Designing a minibinder for a Kiloniella RNA 2',3'-cyclic phosphodiesterase

Target, the Kiloniella RNA 2',3'-cyclic phosphodiesterase (possibly one domain of it): MRLFSAIALPEEARLRLLGLCHGLPGQRWVAPENFHITLRFFGDLDGAQARDLDDAFSRLHFNPFPVRLSGIGFFGKESGPRMLWAGVEKTPEITDLRRKVEYAAQSTGIKLEREKFTPHVTLCRFKNNPGPAFGAYLRENNLFSHPEFMVESFGLYSSKLTPSGACYFLEADYPEPFYSWTETLDI

Starting binder: MTREANPAEWEALKERVERRLREHGASDPEAREIAEDFMDAFDAEPGYNADSLMENVEEYLEEQ

A model of the two together, with the target as the first chain:
């Protein structure tokens, strides 16, 4: 089971990000329901490891904090980028939550390699070089921003590859909601 | 592993996916198309390896 922890986005933020998903012909944009801010990727874990993560995250505490989407960026070279993203302002609060998530995961025996934290929302993973349109896209959208929204929870997600792309499944939210969504029908 | 960093290993993995699709009954053009789509998703998503990709290919075939 491929597992990661992430912050989901409110509907208004998803709609604003969707407004960025044009102007690069021939590219496959991330679906709005898949927009998220990755906290940490854990890799392929078995059912016992997934249960240990769930148990560890159920004990994790953090205070709600504001997050702001700001700017456009990319990973890779401008002449041949690999990924386009919307920026997330890096604050002590989101950095602290990521650190808590990492420590909780490590307490279960999961080994995590050191990674630089650049909080972002992936908009497009380039299949082909976007060519000259990419420079124009960056100039048009570099002032992107969205008002702050509060982060009150984070999720544990599983992912599965299909020919249509990745599918993400919310396995649990933290802190756990008053009503357990896992007790509803398995449909 | 990525297409850019490991092109020979990437192509070999794509051929494994194609072969498995053909063994299940896909035509050559169908297997090639579906395998390319799997490899595109594999390149786009962090934390997958050859074994986990093939596991997802088997799950896909079980649902067909």

Every structure and binding effect described here is a computed prediction, not a measurement.

1. Q: In the starting binder, our first baseline, A41 rests against target G165, and the backbone of G47 hydrogen-bonds to target R2. Does predicted binding survive A41G+G47L intact?

A: No, it weakens. L47 lies against target R2 and F41 without the hydrogen bond, and G41 only grazes target L161, which binder F42 and E45 stop touching. The loop may need glycine's flexibility at 47, or helix 2 may miss its alanine.

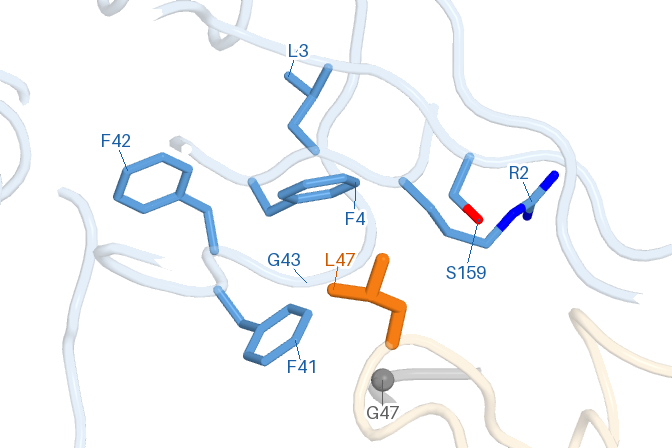
G47L beside target R2, F41 and S159, with the old side chain gray, the new one orange and target residues blue. The close-ups each come from a single predicted structure, whose polar contacts are dashed; some don't hold up in repeat predictions, and the text doesn't count them.

2. Q: Binder L53, in helix 3, just brushes target L161. Does the L53M mutant retain less predicted affinity than the baseline?

A: Yes, it retains less. M53 makes the same faint contact, and binder P46 now settles against target F41. These contacts do not explain the loss.

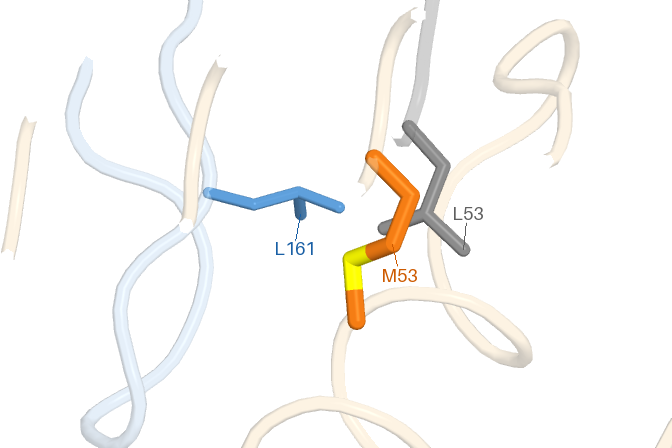
L53M with target L161.

3. Q: Binder D37 lies against target P163. Binder Y48 sits against target R2 and L161, hydrogen-bonding to S159 and the backbone of S159 and K160. Is D37E+Y48W predicted to reduce binding?

A: Yes, it reduces it. E37 keeps P163 and adds a salt bridge to target R28. W48 touches the same strand residues as tyrosine but forms none of its hydrogen bonds, which plausibly outweighs the new charge pair.

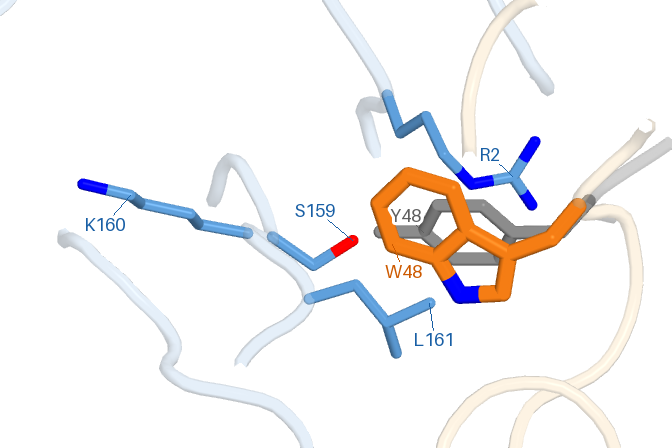
Y48W with target R2, S159, K160 and L161.

4. Q: Binder E4 forms a salt bridge with target R82, and binder Y48 hydrogen-bonds to the target's S159–K160 strand. Is E4M+Y48K a help, a hindrance or neither for predicted binding?

A: A large hindrance. The mutant cannot be placed reliably on the target. Lysine would put a positive charge near target R2 and K160, a possible cause, though the acid at binder position 4 disappears too.

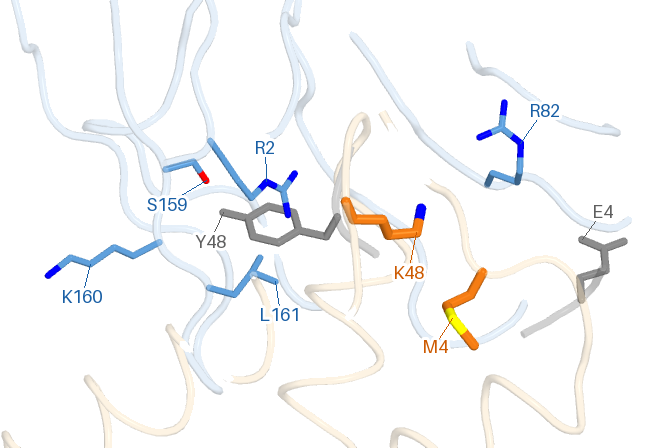
Y48K and E4M with target R2, R82, S159, K160 and L161.

5. Q: Binder E4 pairs with target R82, while binder N56 nestles against target K160 and L161 and hydrogen-bonds to the L161 backbone. How does predicted affinity change with E4W+N56Y?

A: It falls sharply, and no trustworthy bound structure emerges. Tyrosine may be too large to fit where a small amide meets the target backbone, but its effect cannot be separated from the tryptophan's.

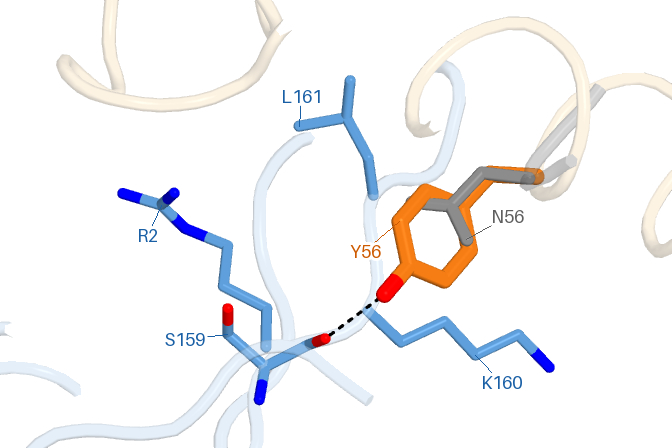
N56Y with target R2, S159, K160 and L161.

6. Q: Binder E4 has its salt bridge to target R82, and binder P46 lightly touches target F41. Is the E4D+P46K mutant predicted to bind better than the baseline, worse or the same?

A: About the same, so the baseline stays. The shorter D4 makes no lasting contact, and the backbone of K46 hydrogen-bonds to target R2. Either the salt bridge matters little or the two swaps offset each other.

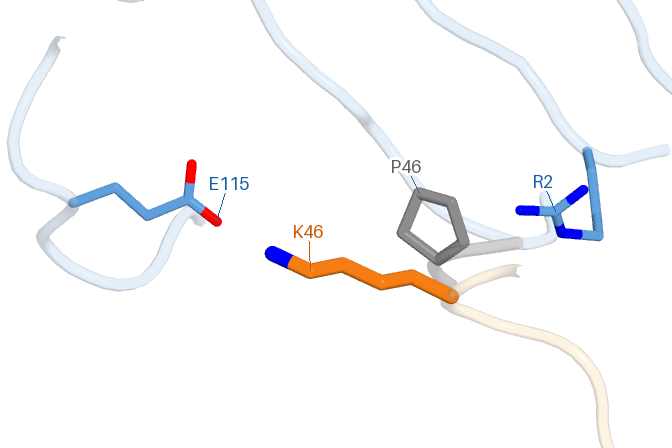
P46K with target R2 and E115.

7. Q: Binder F42 leans on target L161, and binder Y48 lies against target R2 and L161 while hydrogen-bonding to S159 and K160. Does predicted binding survive F42V+Y48H intact?

A: Yes, and it improves, making this the new baseline. H48 keeps R2 and L161 and hydrogen-bonds to both the side chain and backbone of S159. V42 still reaches L161, and binder L53 now presses against it too. Smaller side chains may let the binder close around this leucine, while histidine preserves bonds that tryptophan lost. Neither swap can be credited alone.

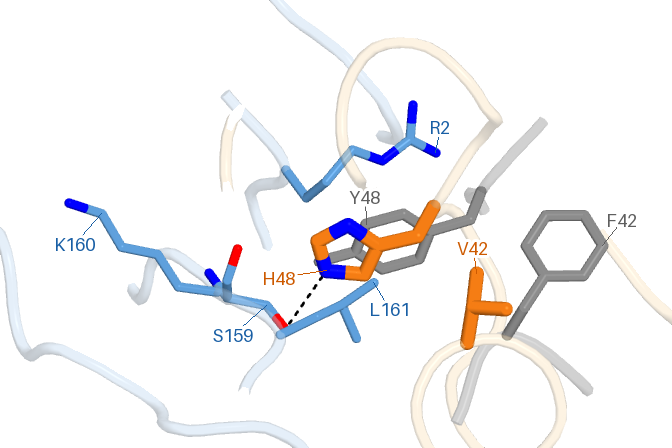
Y48H and F42V with target R2, S159, K160 and L161.

8. Q: Binder N56 hydrogen-bonds to the backbone of target L161, and binder Y60 covers target P163. Does the N56M+Y60L mutant retain less predicted affinity than the baseline?

A: Yes, far less, and its position on the target is uncertain. Methionine lacks the amide for that hydrogen bond, and leucine offers proline no flat ring. Either loss could be responsible.

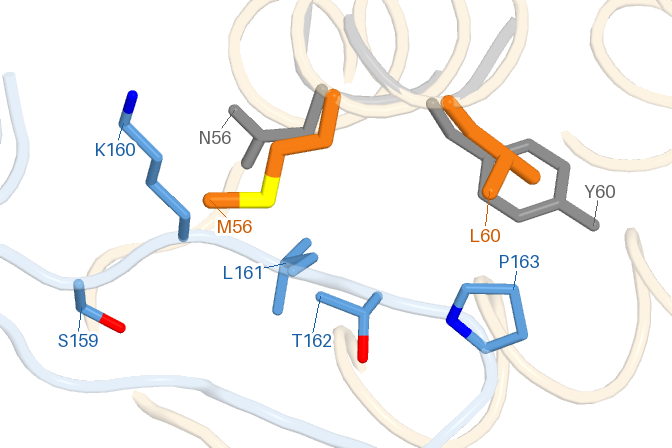
N56M and Y60L, laid onto the earlier design's pose, with target S159 through P163.

9. Q: Binder F38 sits against target T162 and P163. Binder E45 forms a salt bridge with target R125, hydrogen-bonds to Y168 and touches L161 and A166. Is F38L+E45D predicted to reduce binding?

A: Yes, greatly, leaving no dependable model of the complex. Aspartate keeps the charge but may be too short to reach both R125 and Y168, and leucine may cover the target loop less well than phenylalanine.

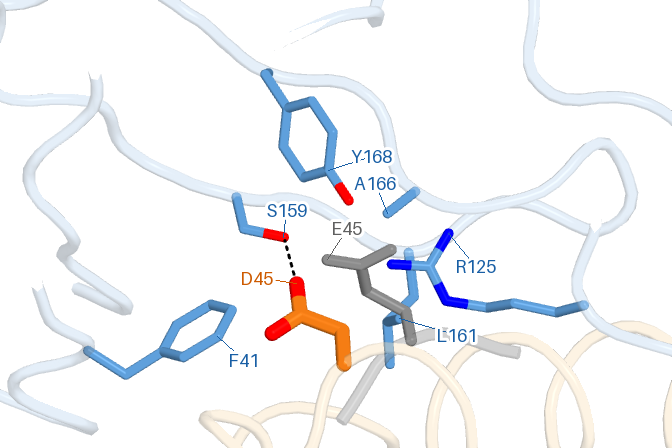
E45D with target R125, L161, A166 and Y168.

10. Q: Binder E4 touches target R82 and pairs with its charge, and binder I34 rests on target P163. What is the verdict on E4D+I34V for predicted binding: help, hindrance or neither?

A: A help, and both swaps join the baseline. D4 lets go of R82, V34 only skims P163, and binder N49 gains a hydrogen bond to target R2. The salt bridge looks dispensable. A subtle repositioning may account for the gain, since the swapped residues themselves only lose contact.

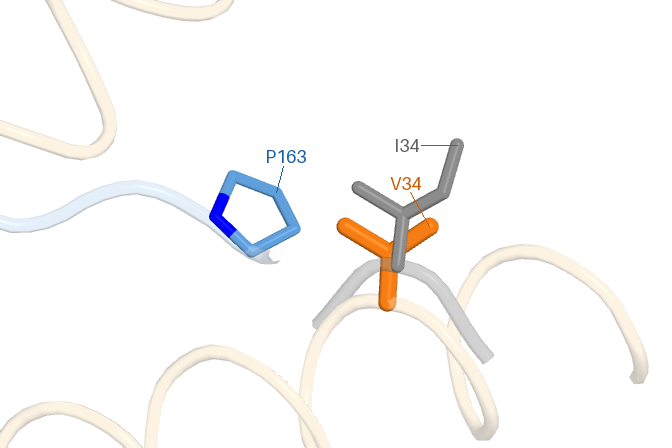
I34V with target P163.

11. Q: In helix 2, binder E36 grazes target K127 and binder D37 lies against target P163. What happens to predicted affinity with E36F+D37L?

A: It drops steeply, and no convincing binding arrangement is found. Two acids become hydrophobic near target R28 and K127, which probably spoils the charge match with this basic patch.

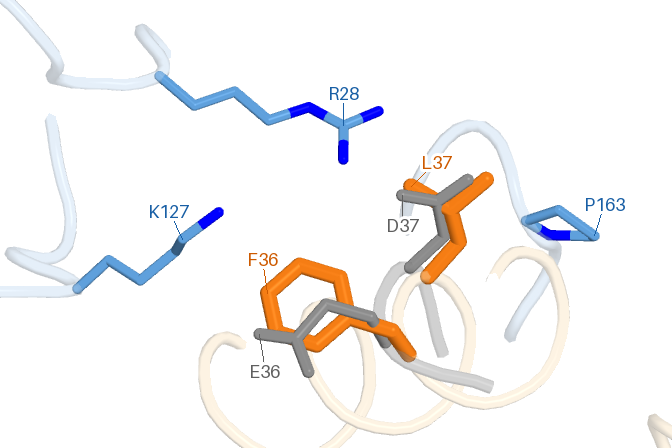
D37L and E36F with target R28, K127 and P163.

12. Q: Binder A44, in the loop after helix 2, touches target R125 and hydrogen-bonds to it through the backbone. Is the A44G mutant better, worse or the same in predicted binding?

A: Better, and it becomes the baseline. G44 gives up the packing but keeps the hydrogen bond. The methyl group appears unnecessary, and glycine may let the loop bend more comfortably around R125.

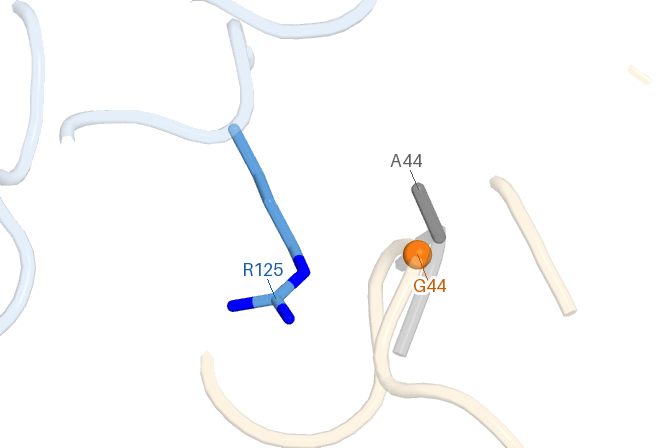
A44G with target R125.

13. Q: The ring of binder F38 lies against target T162 and P163. Does predicted binding come through F38M intact?

A: No, it weakens, although M38 touches both residues and reaches target L161 as well. A rigid aromatic face probably suits this loop better than a flexible chain, which also fits the loss with F38L+E45D.

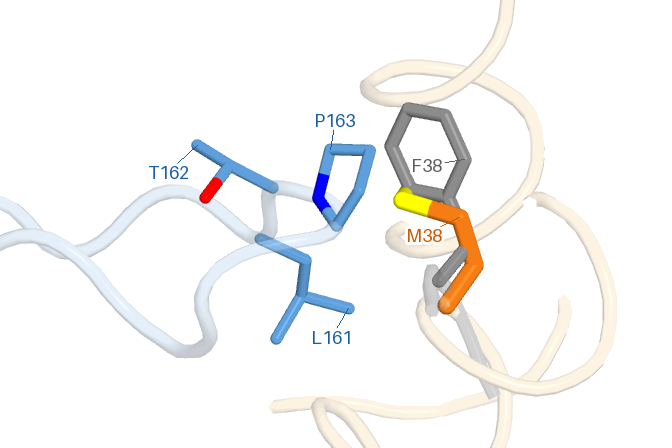
F38M with target L161, T162 and P163.

14. Q: Binder T2 has no consistent contact with the target, while binder E45 links target R125 and Y168. Does the T2R+E45F mutant retain less predicted affinity than the baseline?

A: Yes, much less. The new arginine sits against target R82, positive beside positive. F45 touches target R125, S159, A166 and Y168 but forms neither salt bridge nor hydrogen bond. Binder G44 also loses its bond to R125, and binder H48 loses some packing. Repulsion and lost polar contacts may both contribute.

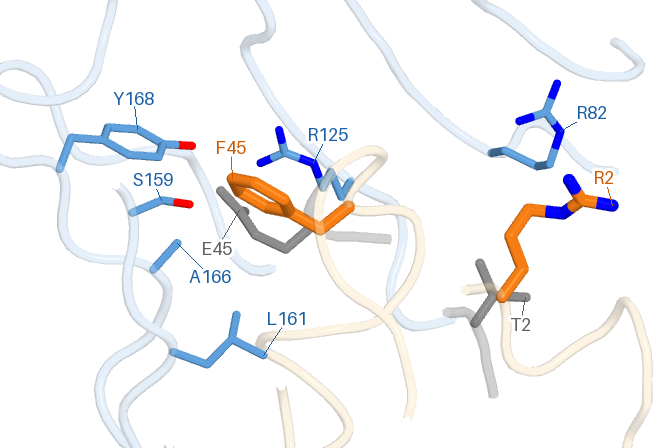
E45F and T2R with target R82, R125, S159, L161, A166 and Y168.

15. Q: Binder E45 and E59 form salt bridges with target R125 and K160, respectively. Does E45Q+E59W reduce predicted binding?

A: Yes, severely. Q45 hardly reaches R125, and W59 lies against target K160 and F169. Binder G44 loses its hydrogen bond to R125, and binder H48 loses one to target S159. Removing two charge pairs seems to loosen the loop, and a new backbone bond from binder P46 to target R2 does not compensate.

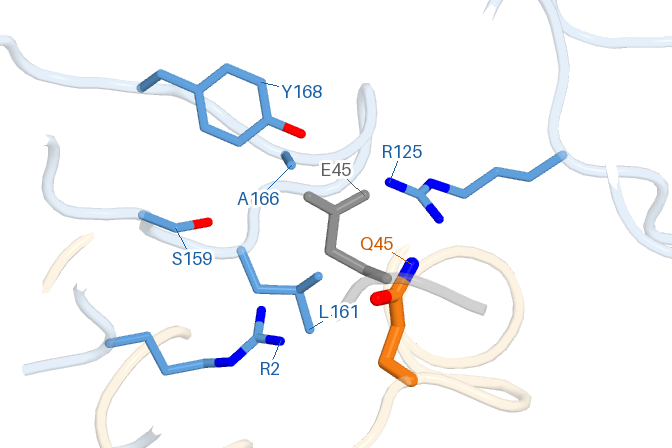
E45Q with target R2, R125, S159 and Y168.

16. Q: Binder D40 forms a salt bridge with target K127 and a backbone hydrogen bond with target R28, and binder E45 pairs with target R125. Is D40G+E45Q expected to help binding, hinder it or do neither?

A: It hinders it greatly. G40 merely brushes R28. Q45 hydrogen-bonds to target R125 and Y168, yet both salt bridges are gone. Neutral hydrogen bonds seem a poor substitute for charge here, though glycine may also destabilize helix 2.

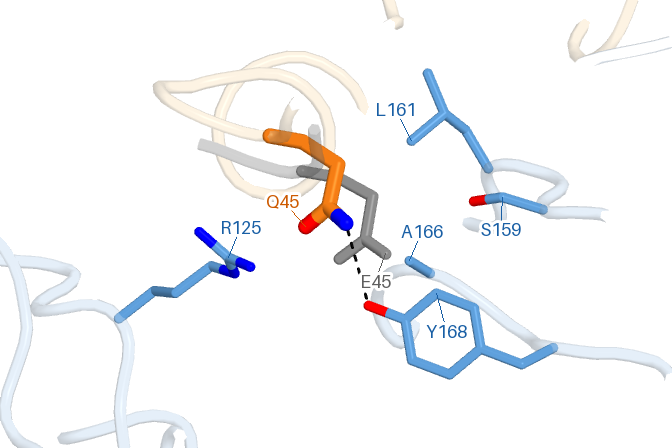
E45Q with target R125, L161, A166 and Y168.

17. Q: Binder R3, near the start of the chain, makes only glancing contact with target K127. How does predicted affinity respond to R3Y?

A: It falls a long way. Y3 has no persistent contact with the target, and so small a change at the interface does not explain so large a loss.

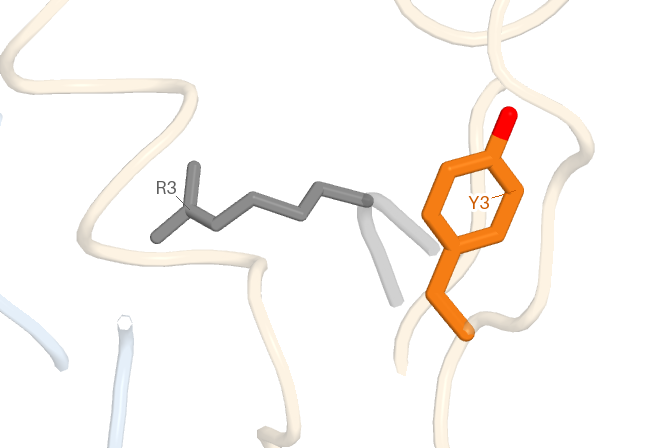
R3Y, with the old binder laid onto the new pose and no target residue close enough to draw.

18. Q: Binder R3 skims target K127, and binder Y60 rests on target P163. Is predicted binding of R3N+Y60N better than the baseline, worse or the same?

A: Far worse. N3 has no stable contact, and N60 scarcely meets P163. Losing the ring against proline may hurt, but R3Y alone was very costly, so losing the arginine could be enough.

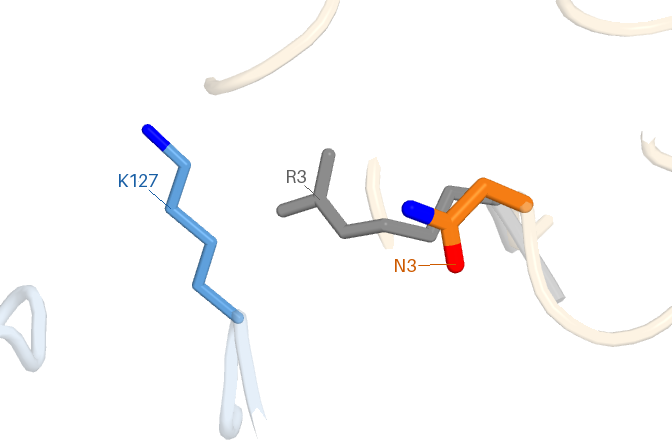
R3N with target K127.

The best design is mutant 12, which carries E4D+I34V+F42V+A44G+Y48H. Its modelled interface is confident, and it is predicted to bind far better than the starting binder.

Final binder: MTRDANPAEWEALKERVERRLREHGASDPEAREVAEDFMDAVDGEPGHNADSLMENVEEYLEEQ

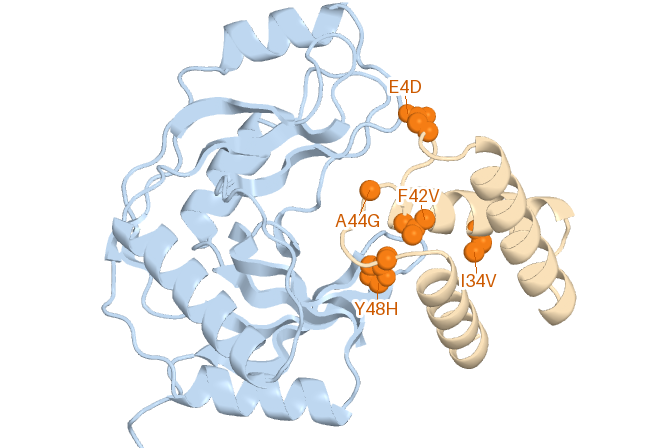
The whole final complex, with the target pale blue, the binder pale orange and side chains that differ from the start as orange spheres.

What does this target want from a binder? The predictions favor acids facing its basic residues: binder D40 at target K127, E59 at K160, and E45 between R125 and Y168. Every mutant replacing E45 fares far worse, though each carries a second swap. Along the target's S159–L161 strand, they favor compact hydrogen-bonding side chains, binder H48 and N56, with V42 and L53 enclosing target L161. At target P163 they favor the aromatic rings of binder F38 and Y60, with D37 alongside. Glycines at binder 44 and 47 suit the loop whose backbone meets target R125 and R2.

The predictions argue against trading these charges and hydrogen bonds for hydrophobic bulk, placing positive side chains near target arginines, or replacing binder R3, whose role is unexplained. The firmest evidence comes from the single swaps, which favor R3, F38, G44 and L53. The other preferences are inferred from paired swaps and modelled contacts.